# Fitting a nanobody to the Bartonella Killer protein

A valine juts from a helix on the Killer protein of Bartonella, offering a small, greasy knob for a binder to close around. That protein is our target, and the binder is a nanobody. Every structure and binding outcome here is a computational prediction, with no assay behind it.

Target sequence: MAIVSFKHKGLKLFFETGSHKGIQSAHAKKLANILVILDTISSPEQVTIKSYRLHALTGDLKGYWSMRVSANWRVTFRFIGTDIELVDYQDYH

Starting nanobody: DVQLQASGGGSVQAGGSLRLSCVASQNISSFFVMGWYRQVPGSQRERVALIFDGKPQYAGSVEGRFTISRDNAKNSIYLQMNNLKPEDSAVYYCRAASDGFYWGQGTQVTVSS

Backbone model:
């Protein structure tokens, strides 16, 4: 029940220090909420807020999940047991 | 401007107790998360305890020995640490989240065998 790794260095820095250097400042509040959720849940059904649009990914990202940051931006991740790994933050335009 | 001031660290023998305090510069009801992390030199900071969605959560290594609490009137959170062990020795930091992530200054806890 914790984030054990990040793919995105700027998001890791934000989570560890609060620095906006590698993220969009307009996303900071939403990213903070998403990251705390990911650091505390053990399964996808614990994400109950519909506006995050949590859903499983397919194709090359099969086994990953996506949560909405903004119209074009997503946080993606996968479970390893009850922990979260490979947290990423990316533009899906 | 968010400031968090941690205090209450010190030296104790194993089996002893300490109570850490963290005072916020703004009303703590504005944070959706507050908690305690600790760091041993050369290691990453690790989560010790936090209050999220009104519920306390603990690292497995401290569950049953540490208790996190909050006092809105004093704008503070606390960590009661009982039955302390040498492996609990670290710098302890309070943390809060609202429109970002914020850290307090560390307070040293040293537990001797």
């Amino acid at each position: 029940m914790a984030i054990v790794s990040f793919k995105h260095k700027g998001l890791k820095l934000f989570f560890e220090t609060g620095s906006h250097k590698g993220i969009q400042s307009a996303h900071a509040k939403k990213l903070a909420n998403i990251l705390v959720i990911l650091d505390t849940i053990s399964s996808p059904e614990q994400v109950t807020i519909k506006s995050y649009r949590l859903h499983a990914l397919t194709g090359d990202l099969k086994g990953y999940w996506s949560m909405r940051v903004s119209a074009n931006w997503r946080v993606t991740f996968r479970f390893i047991g009850t922990d979260i790994e490979l947290v990423d933050y990316q533009d899906y335009h | 401007d968010v400031q968090l001031q941690a205090s209450g660290g010190g030296s104790v023998q194993a089996g002893g107790s300490l109570r850490l305090s963290c005072v916020a510069s703004q009303n703590i009801s504005s944070f959706f998360v507050m908690g305690w992390y600790r760091q041993v030199p050369g290691s990453q900071r690790e989560r010790v305890a936090l209050i999220f969605d009104g519920k306390p959560q603990y690292a497995g290594s401290v569950e049953g020995r540490f208790t996190i609490s909050r006092d809105n009137a004093k704008n503070s959170i606390y960590l009661q640490m009982n039955n302390l062990k040498p492996e609990d020795s670290a710098v302890y930091y309070c943390r809060a989240a609202s429109d970002g992530f914020y850290w307090g200054q560390g307070t040293q806890v040293t537990v001797s065998s």

Numbering runs sequentially along each chain, not by an antibody scheme. The valine is the target's Val36, and the nanobody's three binding loops all meet it: CDR1 through Phe32 and Val33, CDR2 through Phe52, and CDR3 through Phe101. From the nanobody's framework, Arg47 forms a salt bridge with target Asp39. Each trial edits the current lead, initially this starting design, and is compared with it.

## Trial 1: F32W, G100T and F101L

For F32W, G100T and F101L together, the predicted binding verdict is unfavorable. In the lead, Phe32 rests on the target's Ala32, Asn33 and Val36, Gly100 grazes Phe14 and Ala32, and Phe101 fills a hydrophobic patch beside them. The variant has no reliable pose, and the blame cannot be assigned to one edit.

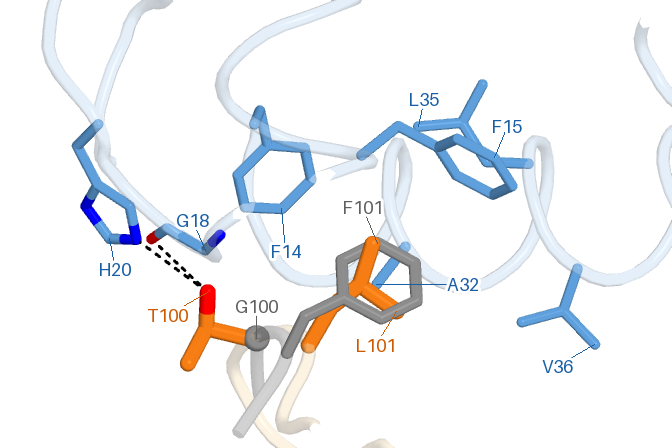
F101L and G100T near target Phe14, Phe15 and Val36, with old side chains gray, new ones orange and target residues blue. Throughout, dashed lines are the polar contacts of just the one model drawn; some don't hold up in repeat predictions, and the text doesn't count them.

## Trial 2: F52Y, Q57L and R95T

Predicted binding by the F52Y, Q57L and R95T variant trails the current lead. The original Phe52 touches target Val36 and Ile37, Gln57 lies against Thr40, and Arg95 hydrogen-bonds to the backbone of Phe15. Threonine is probably too short for that bond, but with three edits and an uncertain pose, the cause stays open.

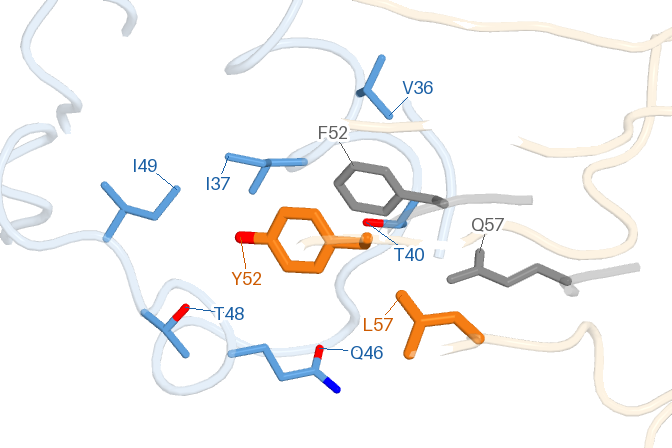
F52Y and Q57L beside target Val36, Ile37 and Thr40.

## Trial 3: F52K

There is reason to expect that F52K makes binding much stronger. Phenylalanine sat on target Val36 and Ile37; lysine lies along Val36 and Thr40, and the binder's Leu50 now meets Thr40 too. Lysine's flexible carbon stem may suit this partly polar surface better than a rigid ring, while leaving its charge near water. F52K joins the current lead.

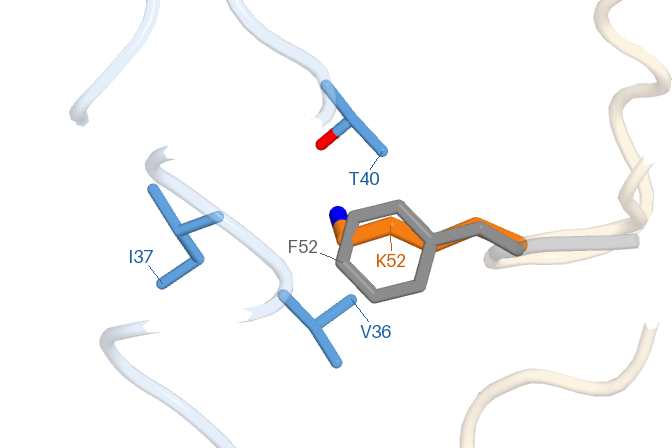
F52K with target Val36, Ile37 and Thr40.

## Trial 4: F101L

With F101L alone, predicted engagement with the target fades sharply. Phe101 nestles among the target's Phe14, Phe15, Ala32, Leu35 and Val36, whereas the leucine variant finds no convincing pose. Leucine is hydrophobic too, so the patch seems to need the size or flat shape of a ring.

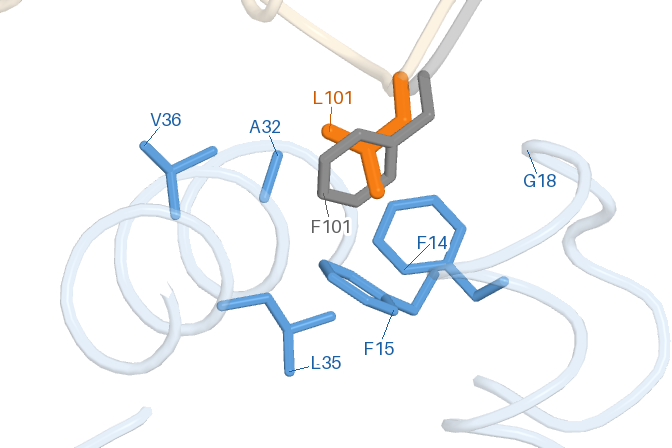
F101L amid target Phe14, Phe15, Ala32, Leu35 and Val36.

## Trial 5: Q57H, S98Y and G100I

For Q57H, S98Y and G100I, the computed verdict is strongly unfavorable. The lead's Gln57 hydrogen-bonds to the backbone of target Thr40, while Ser98 and Gly100 only brush the surface around Ala32. The variant cannot be placed with confidence. Losing the bond or crowding CDR3 could each be responsible.

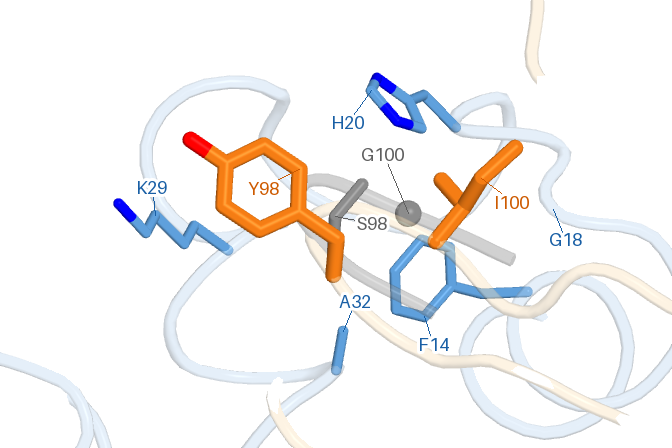
S98Y and G100I near target Phe14, Lys29 and Ala32.

## Trial 6: F32R, V33D and L50P

Modelled binding with F32R, V33D and L50P falls short of the current lead. Arg32 keeps the contact with target Asn33 and adds Val36. Asp33 stays on Val36, putting a charge against a greasy surface, and Pro50 loses leucine's hold on Thr40.

Elsewhere, the binder's Lys52 leaves Val36 for a salt bridge and backbone hydrogen bond with target Asp39, while Arg47 loses its backbone bonds to Met1 and Asp39. The new salt bridge apparently does not cover the combined cost.

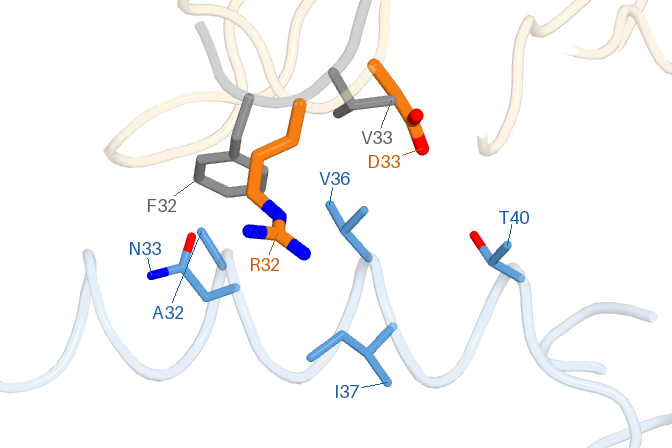
F32R and V33D facing target Asn33 and Val36.

## Trial 7: F32I

F32I is expected to strengthen binding. In the current lead, Phe32 packs only against target Asn33, while isoleucine reaches both Asn33 and Val36. Its branched side chain plausibly fits the valine better in this setting. The edit is carried forward.

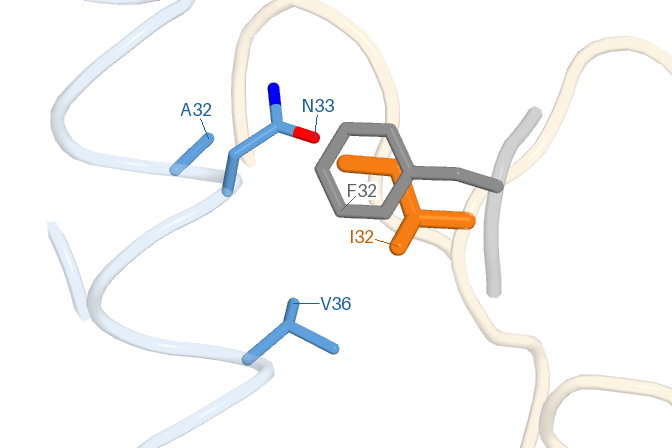
F32I next to target Ala32, Asn33 and Val36.

## Trial 8: D99Y

The D99Y variant's predicted engagement drops steeply. Asp99 in CDR3 lies against target Lys29, and with tyrosine there, no dependable pose emerges. The negative charge may complement the lysine, or the ring may simply be too bulky for the loop.

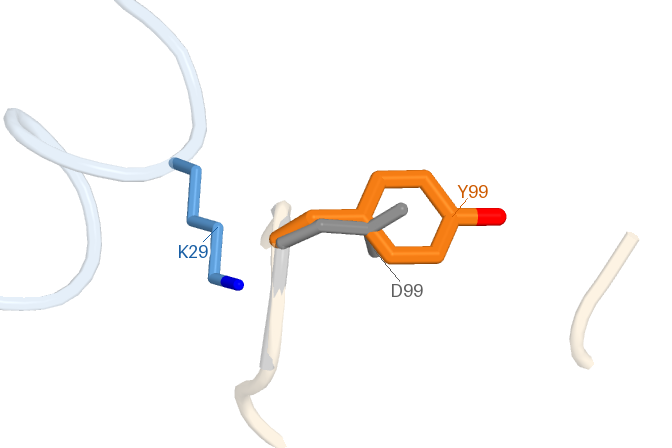
D99Y beside target Lys29.

## Trial 9: L50F, Q57M and F101V

For L50F, Q57M and F101V, the modelled verdict is heavily unfavorable. The edits replace both Leu50 and Gln57 at target Thr40 and remove the ring from the hydrophobic patch, leaving the pose unresolved. Trial 4 makes F101V a natural suspect, though it is not isolated here.

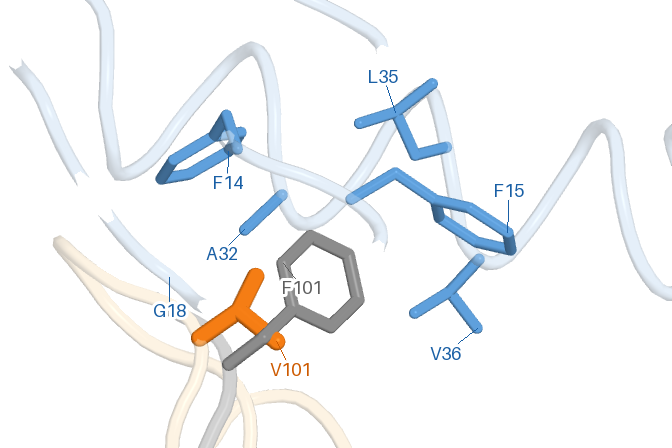
F101V among target Phe14, Phe15, Leu35 and Val36.

## Trial 10: S98I

Predicted binding by the S98I variant resembles that of the current lead. Serine skims target Lys29, Ala32 and Asn33; isoleucine skims just the first two, and the binder's Ile32 gains contact with Ala32. Position 98 seems too peripheral for extra hydrophobic bulk to pay. The lead is unchanged.

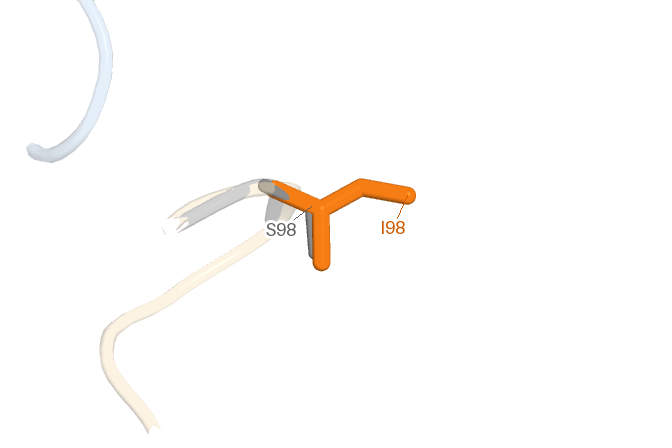
S98I, with no target residue close enough to draw.

## Trial 11: R95D

There is reason to expect far weaker binding from R95D. Arg95 packs against target Phe15 and donates a hydrogen bond to its backbone. Aspartate is short, oppositely charged and unable to donate that bond, which may explain why the variant has no trustworthy pose.

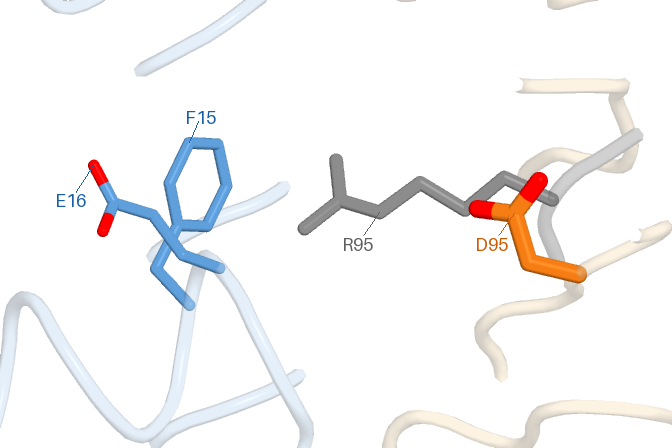
R95D near target Phe15 and Glu16.

## Trial 12: G54D

With G54D, engagement likely remains steady. Neither glycine nor aspartate at this CDR2 position makes lasting contact with the target, so the new charge probably just faces water. The edit is set aside.

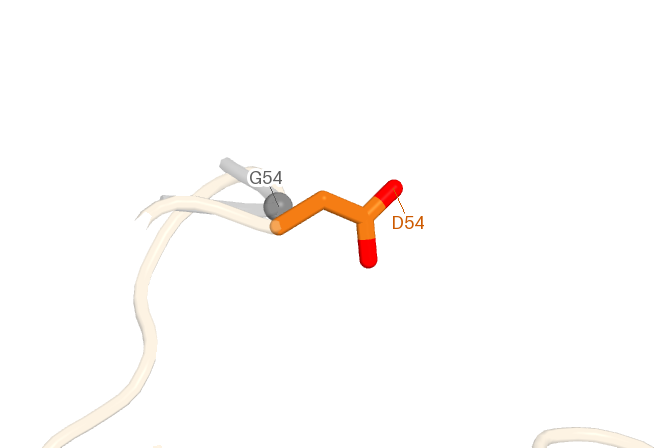
G54D, with no target residue within drawing range.

## Trial 13: V33Y

Looking at V33Y, the predicted verdict is neutral. Tyrosine keeps valine's contact with target Val36, extends to Thr40 and hydrogen-bonds to Asp39. The richer contacts bring no evident gain, and nothing in them explains why. Val33 stays.

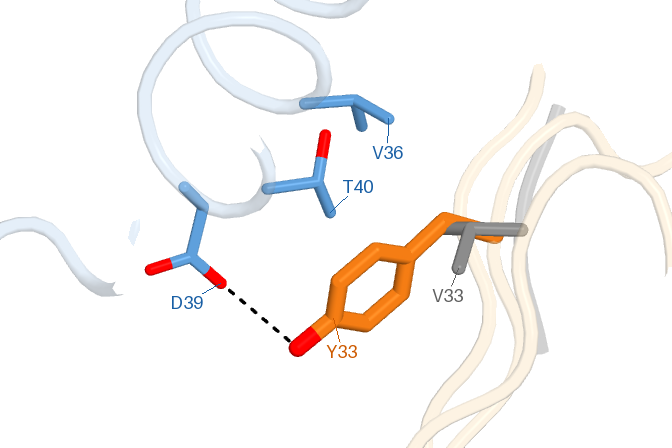
V33Y with target Val36, Asp39 and Thr40.

## Trial 14: S98T

Computed binding by the S98T variant is about level with the current lead. Like isoleucine, threonine grazes target Lys29 and Ala32 but not Asn33. The binder's Ile32 picks up Ala32 while Lys52 lets go of Thr40, perhaps an even trade. The edit is not kept.

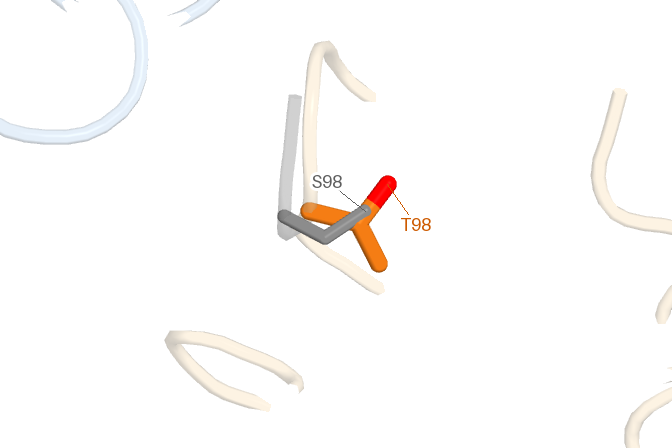
S98T, with no target residue near enough to show.

## Trial 15: L50F, R95T and A97N

L50F, R95T and A97N together are expected to weaken binding greatly. They replace Leu50 at target Thr40, Arg95 at Phe15, and Ala97, which lightly touches Val36. No firm pose results. Losing the arginine fits trial 11, but the other edits may also contribute.

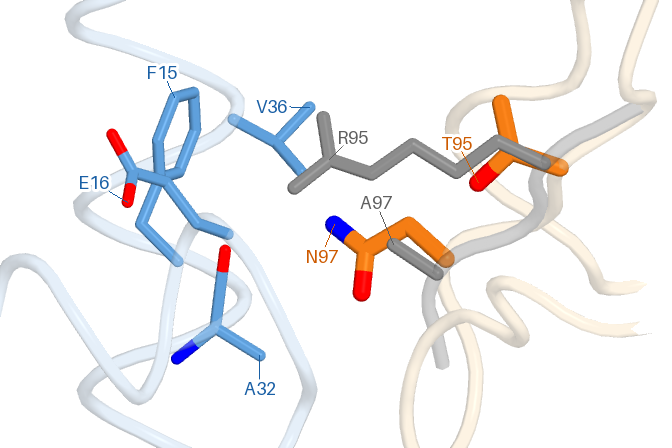
R95T and A97N, laid onto the earlier design's pose, near target Phe15, Glu16, Ala32 and Val36.

## Trial 16: I32F, G54D and S98T

With I32F, G54D and S98T, predicted engagement intensifies. The restored Phe32 spans target Lys29, Ala32, Asn33 and Val36, where isoleucine met only the last two. Asp54 stays clear of the target, Thr98 brushes Lys29 and Ala32, and Leu50 loses contact with Thr40.

G54D and S98T were each neutral alone, and isoleucine outdid phenylalanine in trial 7, so the gain appears to depend on the combination. Thr98 might help seat the ring, though that is untested. All three edits are kept.

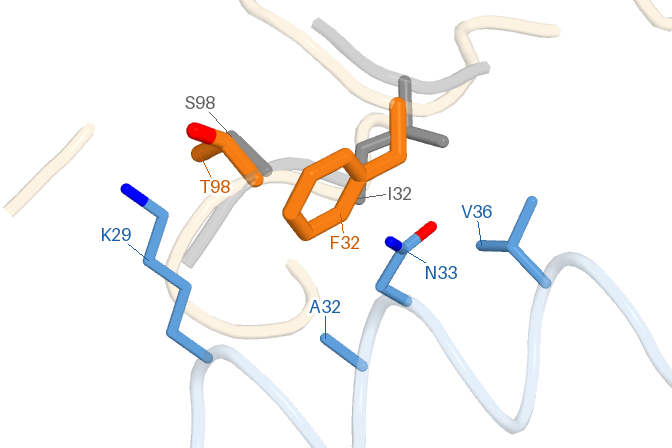
I32F and S98T alongside target Lys29, Ala32, Asn33 and Val36.

## What this target wants

The best design comes from trial 16 and differs from the start by F52K, G54D and S98T. Its modelled interface is confident, and its predicted binding is far better than the starting nanobody's.

Final sequence: DVQLQASGGGSVQAGGSLRLSCVASQNISSFFVMGWYRQVPGSQRERVALIKDDKPQYAGSVEGRFTISRDNAKNSIYLQMNNLKPEDSAVYYCRAATDGFYWGQGTQVTVSS

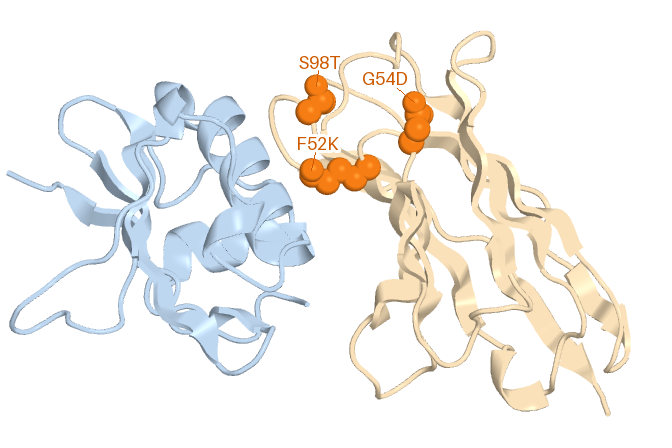
The final complex, with the target pale blue, the binder pale orange and side chains that differ from the start as orange spheres.

The predictions favor a phenylalanine ring at binder position 101, filling the patch between target Phe14, Phe15 and Val36. They favor arginine at 95 to reach the Phe15 backbone, lysine at 52 along Val36 and Thr40, and aspartate at 99 near Lys29. Position 32 suits a hydrophobic side chain that reaches Val36, with the choice of isoleucine or phenylalanine depending on the rest of the design.

The binder's Arg47, Gln57 and Trp103 supply hydrogen bonds to the target's backbone, though none was edited alone. Positions 33, 54 and 98 tolerate the single edits tried. The changes to avoid, by these predictions, are shrinking Phe101, replacing Arg95 with a short side chain and putting a bulky ring at 99.